Fitting a nanobody to a Clostridia ACT domain protein

A phenylalanine sits on a loop of this ACT domain-containing protein from Clostridia, beside strands that carry both hydrophobic and charged side chains. That surface was the site for a 113-residue nanobody. All structures and binding effects described here came from computer modelling, not from experiments.

Target sequence: MAIKQLTVFIQNKKGSVASVTEILSKNNVNLRALSIAETQDFGILRIVVNDNQTAEKVLTENGYLIKNIDIVGVKIGDEPGQLTSALNVLDYAGINVEYLYAFMARTEKHAYVVLRVEENEEAECVLTNAGFKLITQADVDKL

Starting nanobody, numbered sequentially along the chain: DVQLVESGGGLVQPGGSLRLSCAASESIENVLYDAWYRQGPGEQRELVAVIESNGDSAYADSVKGRFTISRDNAKNMVYLLMSNLRPEDTAVYYCNRGSGGPWGQGTQVTVSS

In silico complex, binder last:
């Protein structure tokens, strides 16, 4: 049920993110979600794309160190407190959320977020039991 | 500024192993990731291995399956275990933790038959 995230290790300098997005664009890969974490010199660019295999290949060919991981995607209603409710459900179950970020696209009634947790199956079970809908890779492709 | 000192390089035959060490002058907590880079003769410095704060690691395709990065926070050390070395691995190896400090002197690894 998990979706794929590419983790790209970059230097935190002028043009680093733009270079990655340019390579993806030239190879017809669409970004669905992204986030950056950085220190003074380093960055971690986390991306969800519509064509993970192509993205990994072209970024590797361009000298980037890439890690591919499974990440939990969840559909959030457009009412106040829906994200908080999902996070509280995970917290009550003792599941630490290492990081999260949102998809760039959303519908009128829904937003989409991804969550990094230690045990994906546990988090997926807890969220679905609480009534949340998970995102599949097919959903990522349609956004 | 945290100072980094690389060691453990040397001359080794193809197929051999080395363990590189990176000593930091201060605690190495609260970093995004620790990294090993290498620079071959006449080449640009390239990233070969990382270990993230959560302990996850990643490797360049050229070293995958042969190199292992590890970290010992209690000793302020980062290691690179290099196995099944090839002549193409010949380079000066540098560690870095993205803290804004200068690069260390590096440690030379030479793989020759």
């Amino acid at each position: 049920m998990a979706i794929k995230q590419l983790t790209v290790f970059i230097q935190n300098k002028k043009g680093s993110v733009a270079s990655v997005t340019e390579i993806l664009s030239k190879n017809n890969v669409n970004l669905r979600a992204l986030s950056i974490a950085e220190t003074q010199d380093f960055g971690i660019l986390r991306i969800v794309v519509n064509d993970n295999q192509t993205a990994e290949k072209v970024l590797t060919e361009n000298g980037y160190l890439i890690k591919n991981i499974d990440i939990v995607g969840v559909k959030i209603g457009d009412e106040p407190g829906q994200l908080t409710s999902a996070l509280n459900v995970l917290d009550y179950a003792g599941i630490n959320v290492e990081y999260l970020y949102a998809f760039m696209a959303r519908t009128e009634k829904h937003a989409y977020v991804v969550l990094r947790v230690e045990e994906n199956e546990e988090a997926e079970c807890v969220l679905t039991n609480a009534g949340f809908k998970l995102i599949t890779q097919a959903d990522v492709d349609k956004l | 500024d945290v100072q980094l000192v690389e060691s453990g390089g040397g001359l080794v035959q193809p197929g051999g192993s080395l363990r590189l060490s990176c000593a930091a002058s201060e605690s190495i907590e609260n970093v995004l990731y620790d990294a090993w880079y290498r620079q071959g003769p006449g080449e640009q410095r390239e990233l070969v291995a990382v270990i993230e704060s959560n302990g996850d690691s990643a490797y360049a395709d050229s070293v995958k399956g042969r190199f292992t990065i590890s970290r010992d926070n209690a000793k302020n050390m980062v290691y690179l275990l290099m196995s099944n070395l090839r002549p193409e691995d010949t380079a000066v190896y540098y560690c870095n933790r993205g803290s804004g400090g200068p690069w260390g002197q590096g440690t030379q690894v030479t793989v020759s038959s």

The loop residue was the target's Phe42, and the binder's Tyr33, Ala35, Tyr37 and Asn96 gathered around it. Binder CDR2 covered target Phe9 and Leu65 and formed salt bridges with Lys67 and Arg116. Each variant was built on the best design so far and compared with it.

The first variant, L32V with R97E, was predicted to weaken binding greatly, and gave no reliable pose. Binder Leu32, in CDR1, had rested against target Ala37, Glu38, Thr39 and Ile44, while Arg97 in CDR3 only grazed Phe42. Valine may be too short for that patch, but the charge reversal could also be responsible.

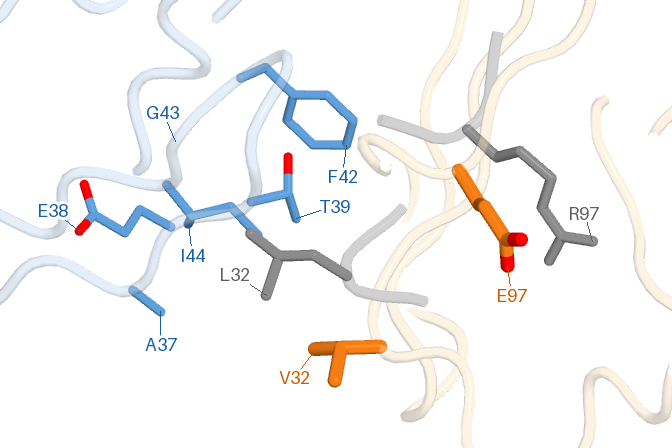
L32V and R97E near target Ala37 to Thr39, Phe42 and Ile44, with old side chains gray, new ones orange and target residues blue. These views use one predicted model apiece and draw its polar contacts as dashes; only those that persist from model to model count as bonds in the text.

V50L, in CDR2, was expected to give a much weaker binder. The valine had sat against target Phe9 and Leu65, and with leucine the complex could not be modelled confidently. Both are hydrophobic, so the likely problem was a lack of room.

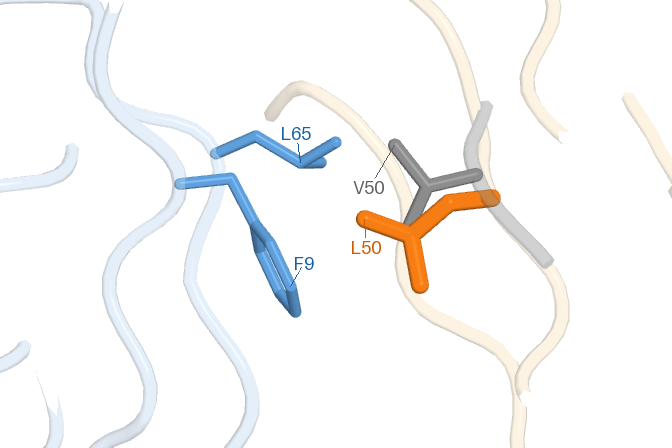
V50L beside target Phe9 and Leu65.

Pairing L32M with G100N was predicted to weaken binding. Methionine kept the leucine's partners. In CDR3, however, binder Gly100 and Gly98 had made backbone hydrogen bonds to target Asp41 and Thr39, and both disappeared. A side chain at 100 may have disturbed this close approach, though neither substitution was tested alone.

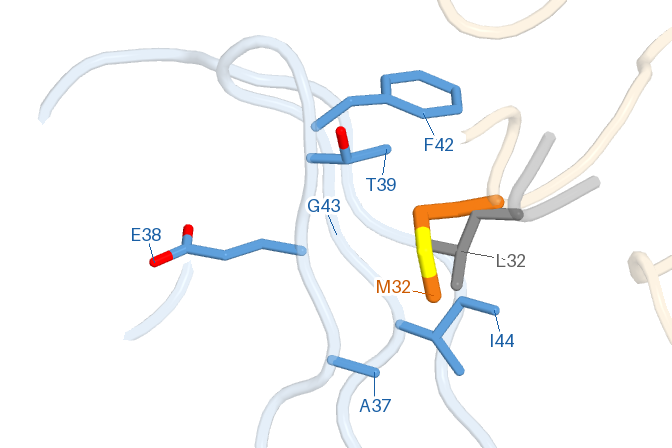
L32M against target Ala37, Glu38, Thr39 and Ile44.

L32Y by itself was also expected to make a weaker binder. Tyrosine touched the same target residues as leucine, while binder Ala35 lost contact with Phe42. The larger ring perhaps fitted less snugly, but the contacts offered little explanation.

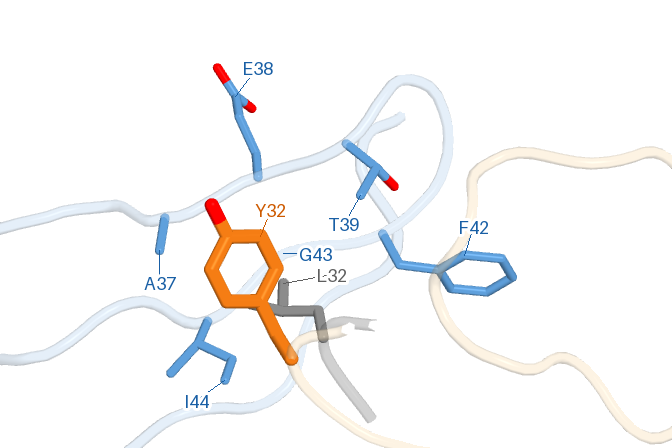
L32Y against target Ala37, Glu38, Thr39 and Ile44.

With A58L, binding was predicted to weaken sharply, and no dependable pose emerged. Binder Ala58, in CDR2, shared target Phe9 and Leu65 with Val50, and here too leucine was probably more than the space could hold.

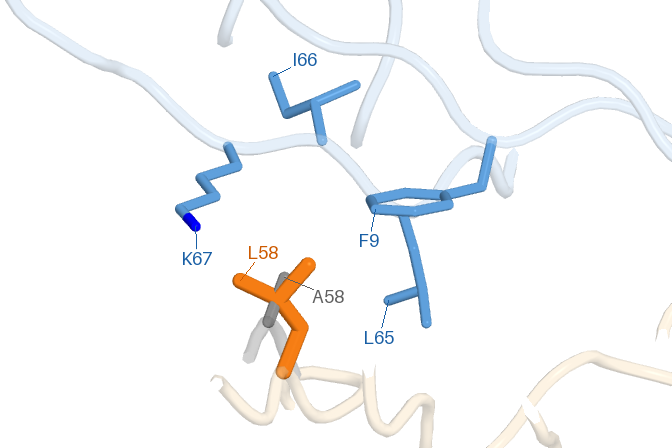
A58L near target Phe9, Leu65, Ile66 and Lys67.

The CDR3 substitutions R97Y and G98T were together predicted to weaken binding. Both new side chains merely brushed target Phe42, and the binder's backbone hydrogen bonds from positions 98 and 100 were lost. Branched threonine may not suit the loop shape that glycine allowed.

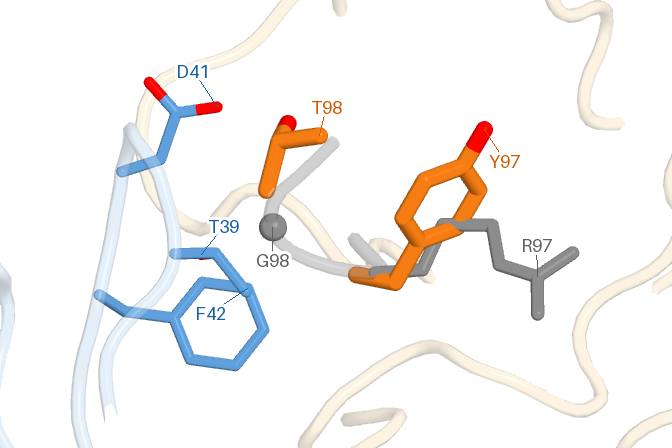
R97Y and G98T near target Thr39, Asp41 and Phe42.

A variant carrying L32Y and D56Q was expected to be a far weaker binder, and its pose was uncertain. Binder Asp56, in CDR2, had formed salt bridges with target Lys67 and Arg116, which neutral glutamine cannot do. Since L32Y alone had done less harm, losing this charge probably added to the damage.

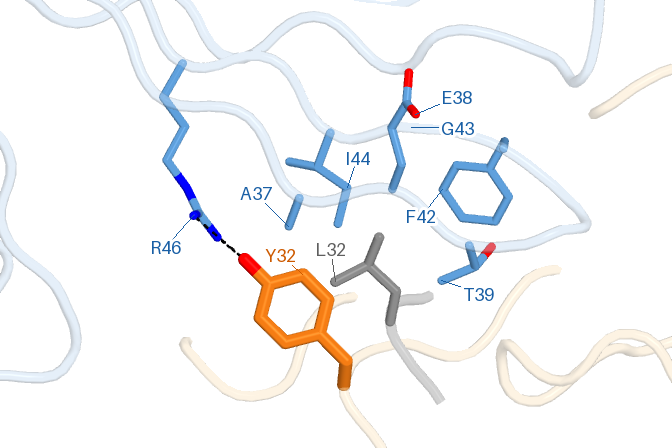
L32Y near target Ala37 to Thr39, Ile44 and Arg46.

G98D with S99V was predicted to leave binding about the same, and was not kept. Binder Asp98 hydrogen-bonded to target Thr39 and the Asp41 backbone and touched Phe42, but its negative charge lay close to that of Asp41. Val99, like the serine, made little contact, and binder Ala35 and Tyr37 came away from Phe42. Gains and losses may have cancelled.

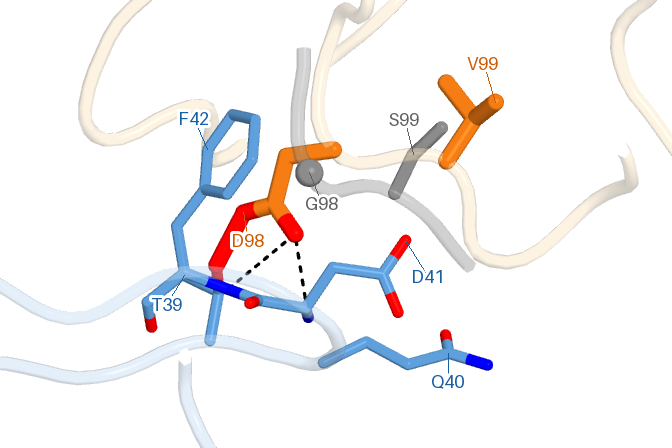
G98D and S99V beside target Thr39, Gln40, Asp41 and Phe42.

A58P combined with N96Y was expected to produce a weaker binder. Proline kept the alanine's contacts and reached target Lys67, while tyrosine, in CDR3, stayed against Phe42 and added a hydrogen bond to Thr39. Binder Leu47 gained Phe9 and Ala35 lost Phe42. These mostly added contacts did not account for the decline.

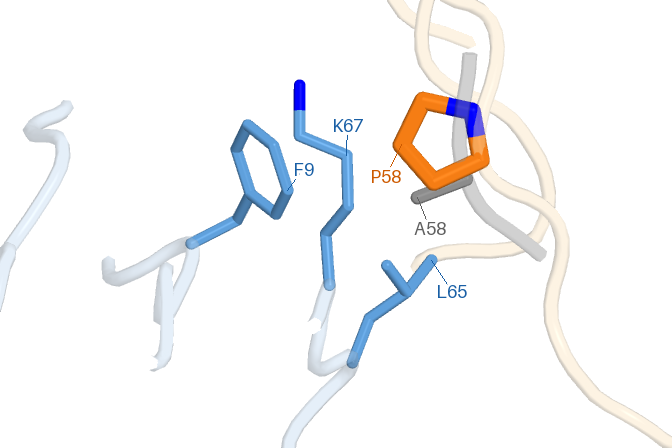
A58P beside target Phe9, Leu65 and Lys67.

S99E was predicted to strengthen binding, and this variant became the best design so far. The binder's glutamate, like the serine before it, only skimmed target Gln40 and Asp41. No new contact explained the gain, and an acid beside Asp41 was hardly an obvious match.

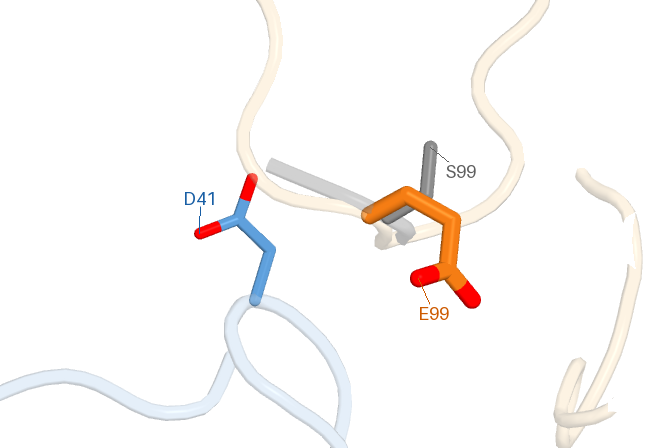
S99E near target Asp41.

On that background, E52S and N54L were expected to give a stronger binder, and both were carried forward. Binder Ser52 still touched target Phe9 but gave up the glutamate's salt bridge to Lys67, as did Asp56. Binder Asn54 had by then made only glancing contact, whereas leucine lay against target Glu98, Tyr99 and Arg116. Binder Leu32 also reached Phe42, and Ala58 settled against Leu65 and Ile66. Better nonpolar packing plausibly outweighed the lost charge pairs, though the credit belonged to the two substitutions jointly.

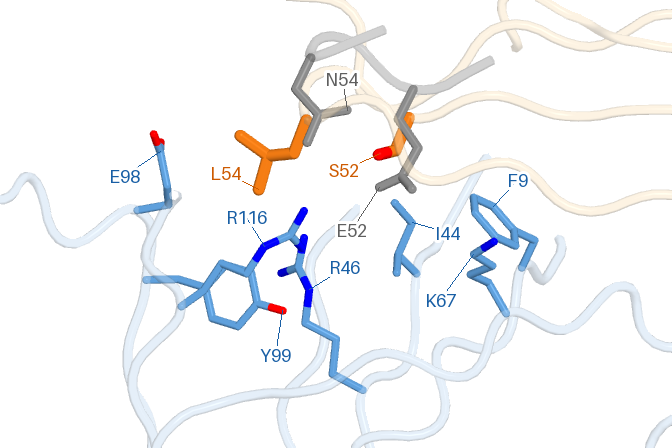
E52S and N54L among target Phe9, Lys67, Glu98, Tyr99 and Arg116.

For Y33F with G98S, the prediction was much weaker binding. In CDR1, phenylalanine kept the tyrosine's contacts with target Phe9, Phe42 and Ile44, but had no hydroxyl to bond with the Ile10 backbone. Binder Gly98 and Gly100 had both been hydrogen-bonded to Asp41 in the best design so far. Ser98 bonded to Thr39 instead, and both Asp41 links went. Either loss could have mattered.

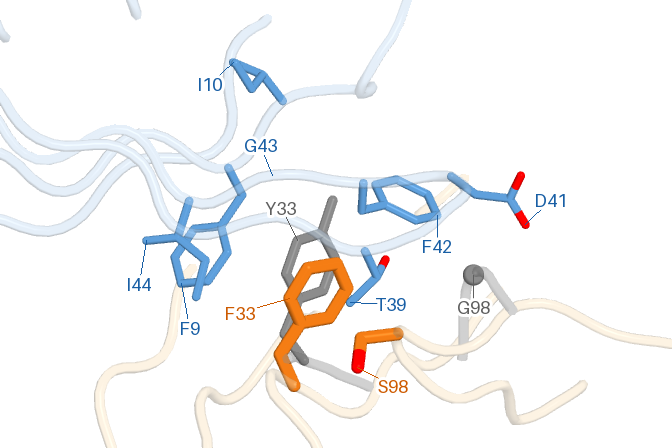
Y33F and G98S near target Phe9, Ile10, Thr39, Asp41 and Phe42.

A35F and E99T together were predicted to weaken binding severely, leaving no trustworthy pose. Binder Ala35 lay directly against target Phe42, so a second ring there may have collided with it. The variant also gave up the previously favorable Glu99.

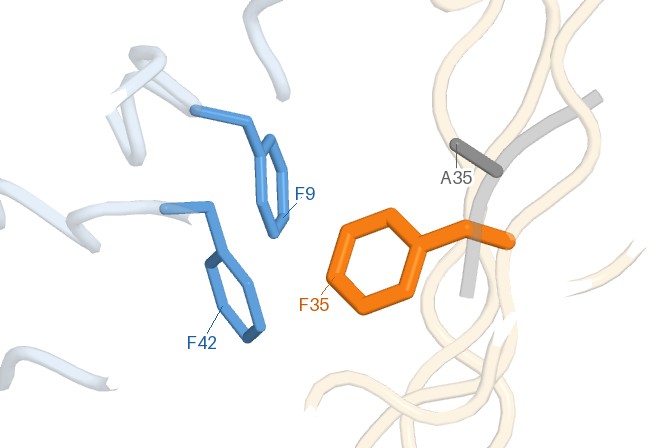
A35F near target Phe9 and Phe42.

L54F with A58K was expected to be a far weaker binder, and the nanobody adopted a different pose. Binder Phe54 left the leucine's partners for target Arg32, Met104, Ala105 and Leu143, and Lys58 touched little. A long, charged side chain probably suited the Phe9 and Leu65 patch poorly, although the ring at 54 may have contributed.

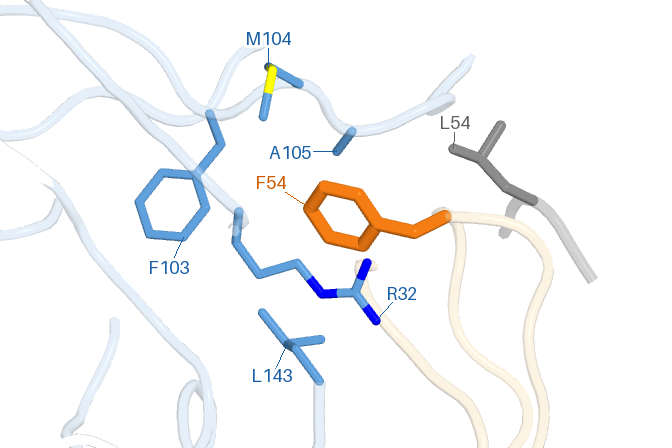
L54F near target Arg32, Met104, Ala105 and Leu143, with the old binder overlaid on the variant's pose.

E29A in CDR1 and S53D in CDR2 were predicted to strengthen binding, and the pair joined the best design so far. Neither position held a consistent contact with the target before or after. Any effect was presumably indirect, through loop shape or charge distribution.

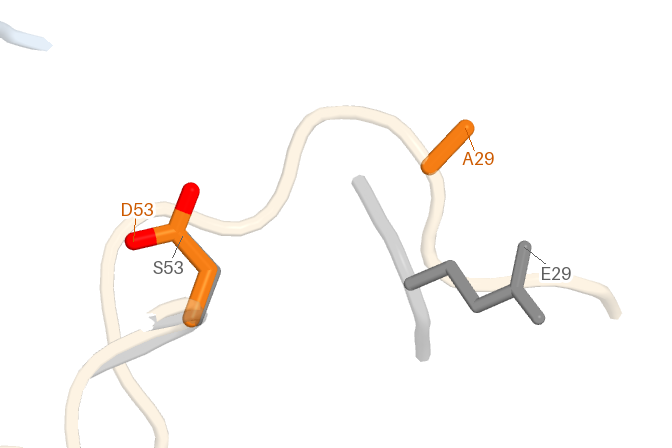
E29A and S53D, with no target residue near enough to be drawn.

Y33A with G100N was expected to yield a weaker binder. Alanine kept only target Phe42, giving up Phe9, Ile44 and the hydrogen bond to Ile10. Binder Asn100 did bond to Asp41, but Gly98 no longer did. Removing the ring likely left a gap that new contacts from binder Val50 and Glu99 could not offset.

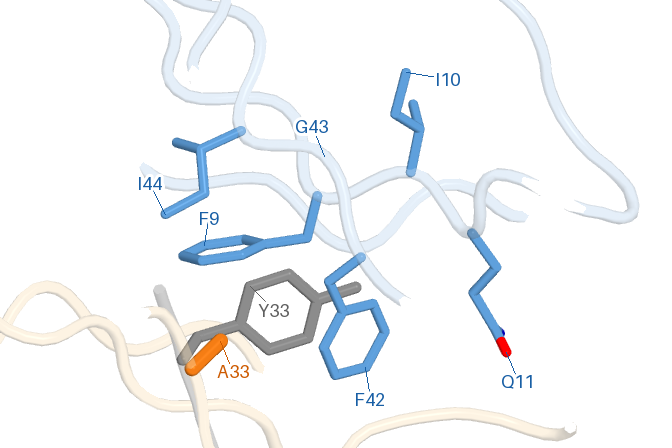
Y33A near target Phe9, Ile10, Phe42 and Ile44.

Binding was predicted to weaken with Y33F and L54Y. Binder Phe33 touched target Thr39 and Phe42, having lost Phe9, Ile44 and the Ile10 bond. Binder Tyr54 kept Glu98 and Tyr99 and formed hydrogen bonds with Glu98 and Arg116, while Asp53 gained a salt bridge to target Arg46. That these additions fell short again suggested a need for Tyr33, though it was never replaced alone.

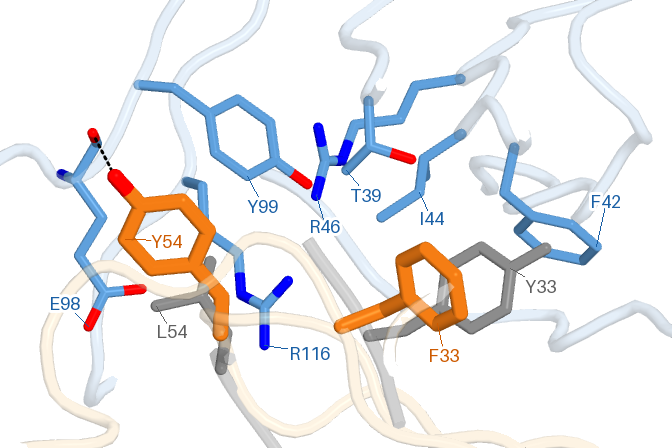
Y33F and L54Y near target Thr39, Phe42, Ile44, Arg46, Glu98, Tyr99 and Arg116.

The best design overall carried E29A, E52S, S53D, N54L and S99E. It was expected to be a much stronger binder than the starting nanobody, and its interface was modelled with confidence.

Final sequence: DVQLVESGGGLVQPGGSLRLSCAASESIANVLYDAWYRQGPGEQRELVAVISDLGDSAYADSVKGRFTISRDNAKNMVYLLMSNLRPEDTAVYYCNRGEGGPWGQGTQVTVSS

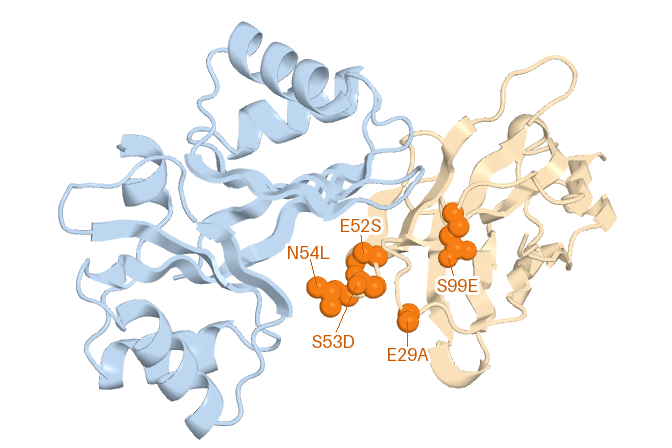
The final complex, with the target pale blue, the binder pale orange and side chains changed from the start as orange spheres.

For this target, the predictions favored a close hydrophobic fit around Phe9, Phe42, Ile44 and Leu65. On the binder, that meant leucine at 32, tyrosine at 33 with its hydroxyl on the target's Ile10 backbone, and compact Ala35, Val50 and Ala58. Glycines at 98 and 100 let the binder's backbone bond to target Asp41, although a variant with aspartate at 98 was tolerated. At the edge, the models preferred binder Leu54 against target Tyr99, accompanied by Ser52, and an acidic Asp56 facing Arg116. Binder Glu99 and the Ala29 and Asp53 pair were favored without a clear structural reason. The predictions argued against adding bulk at 32, 35, 50 or 58, replacing Tyr33, or removing the charge at 56.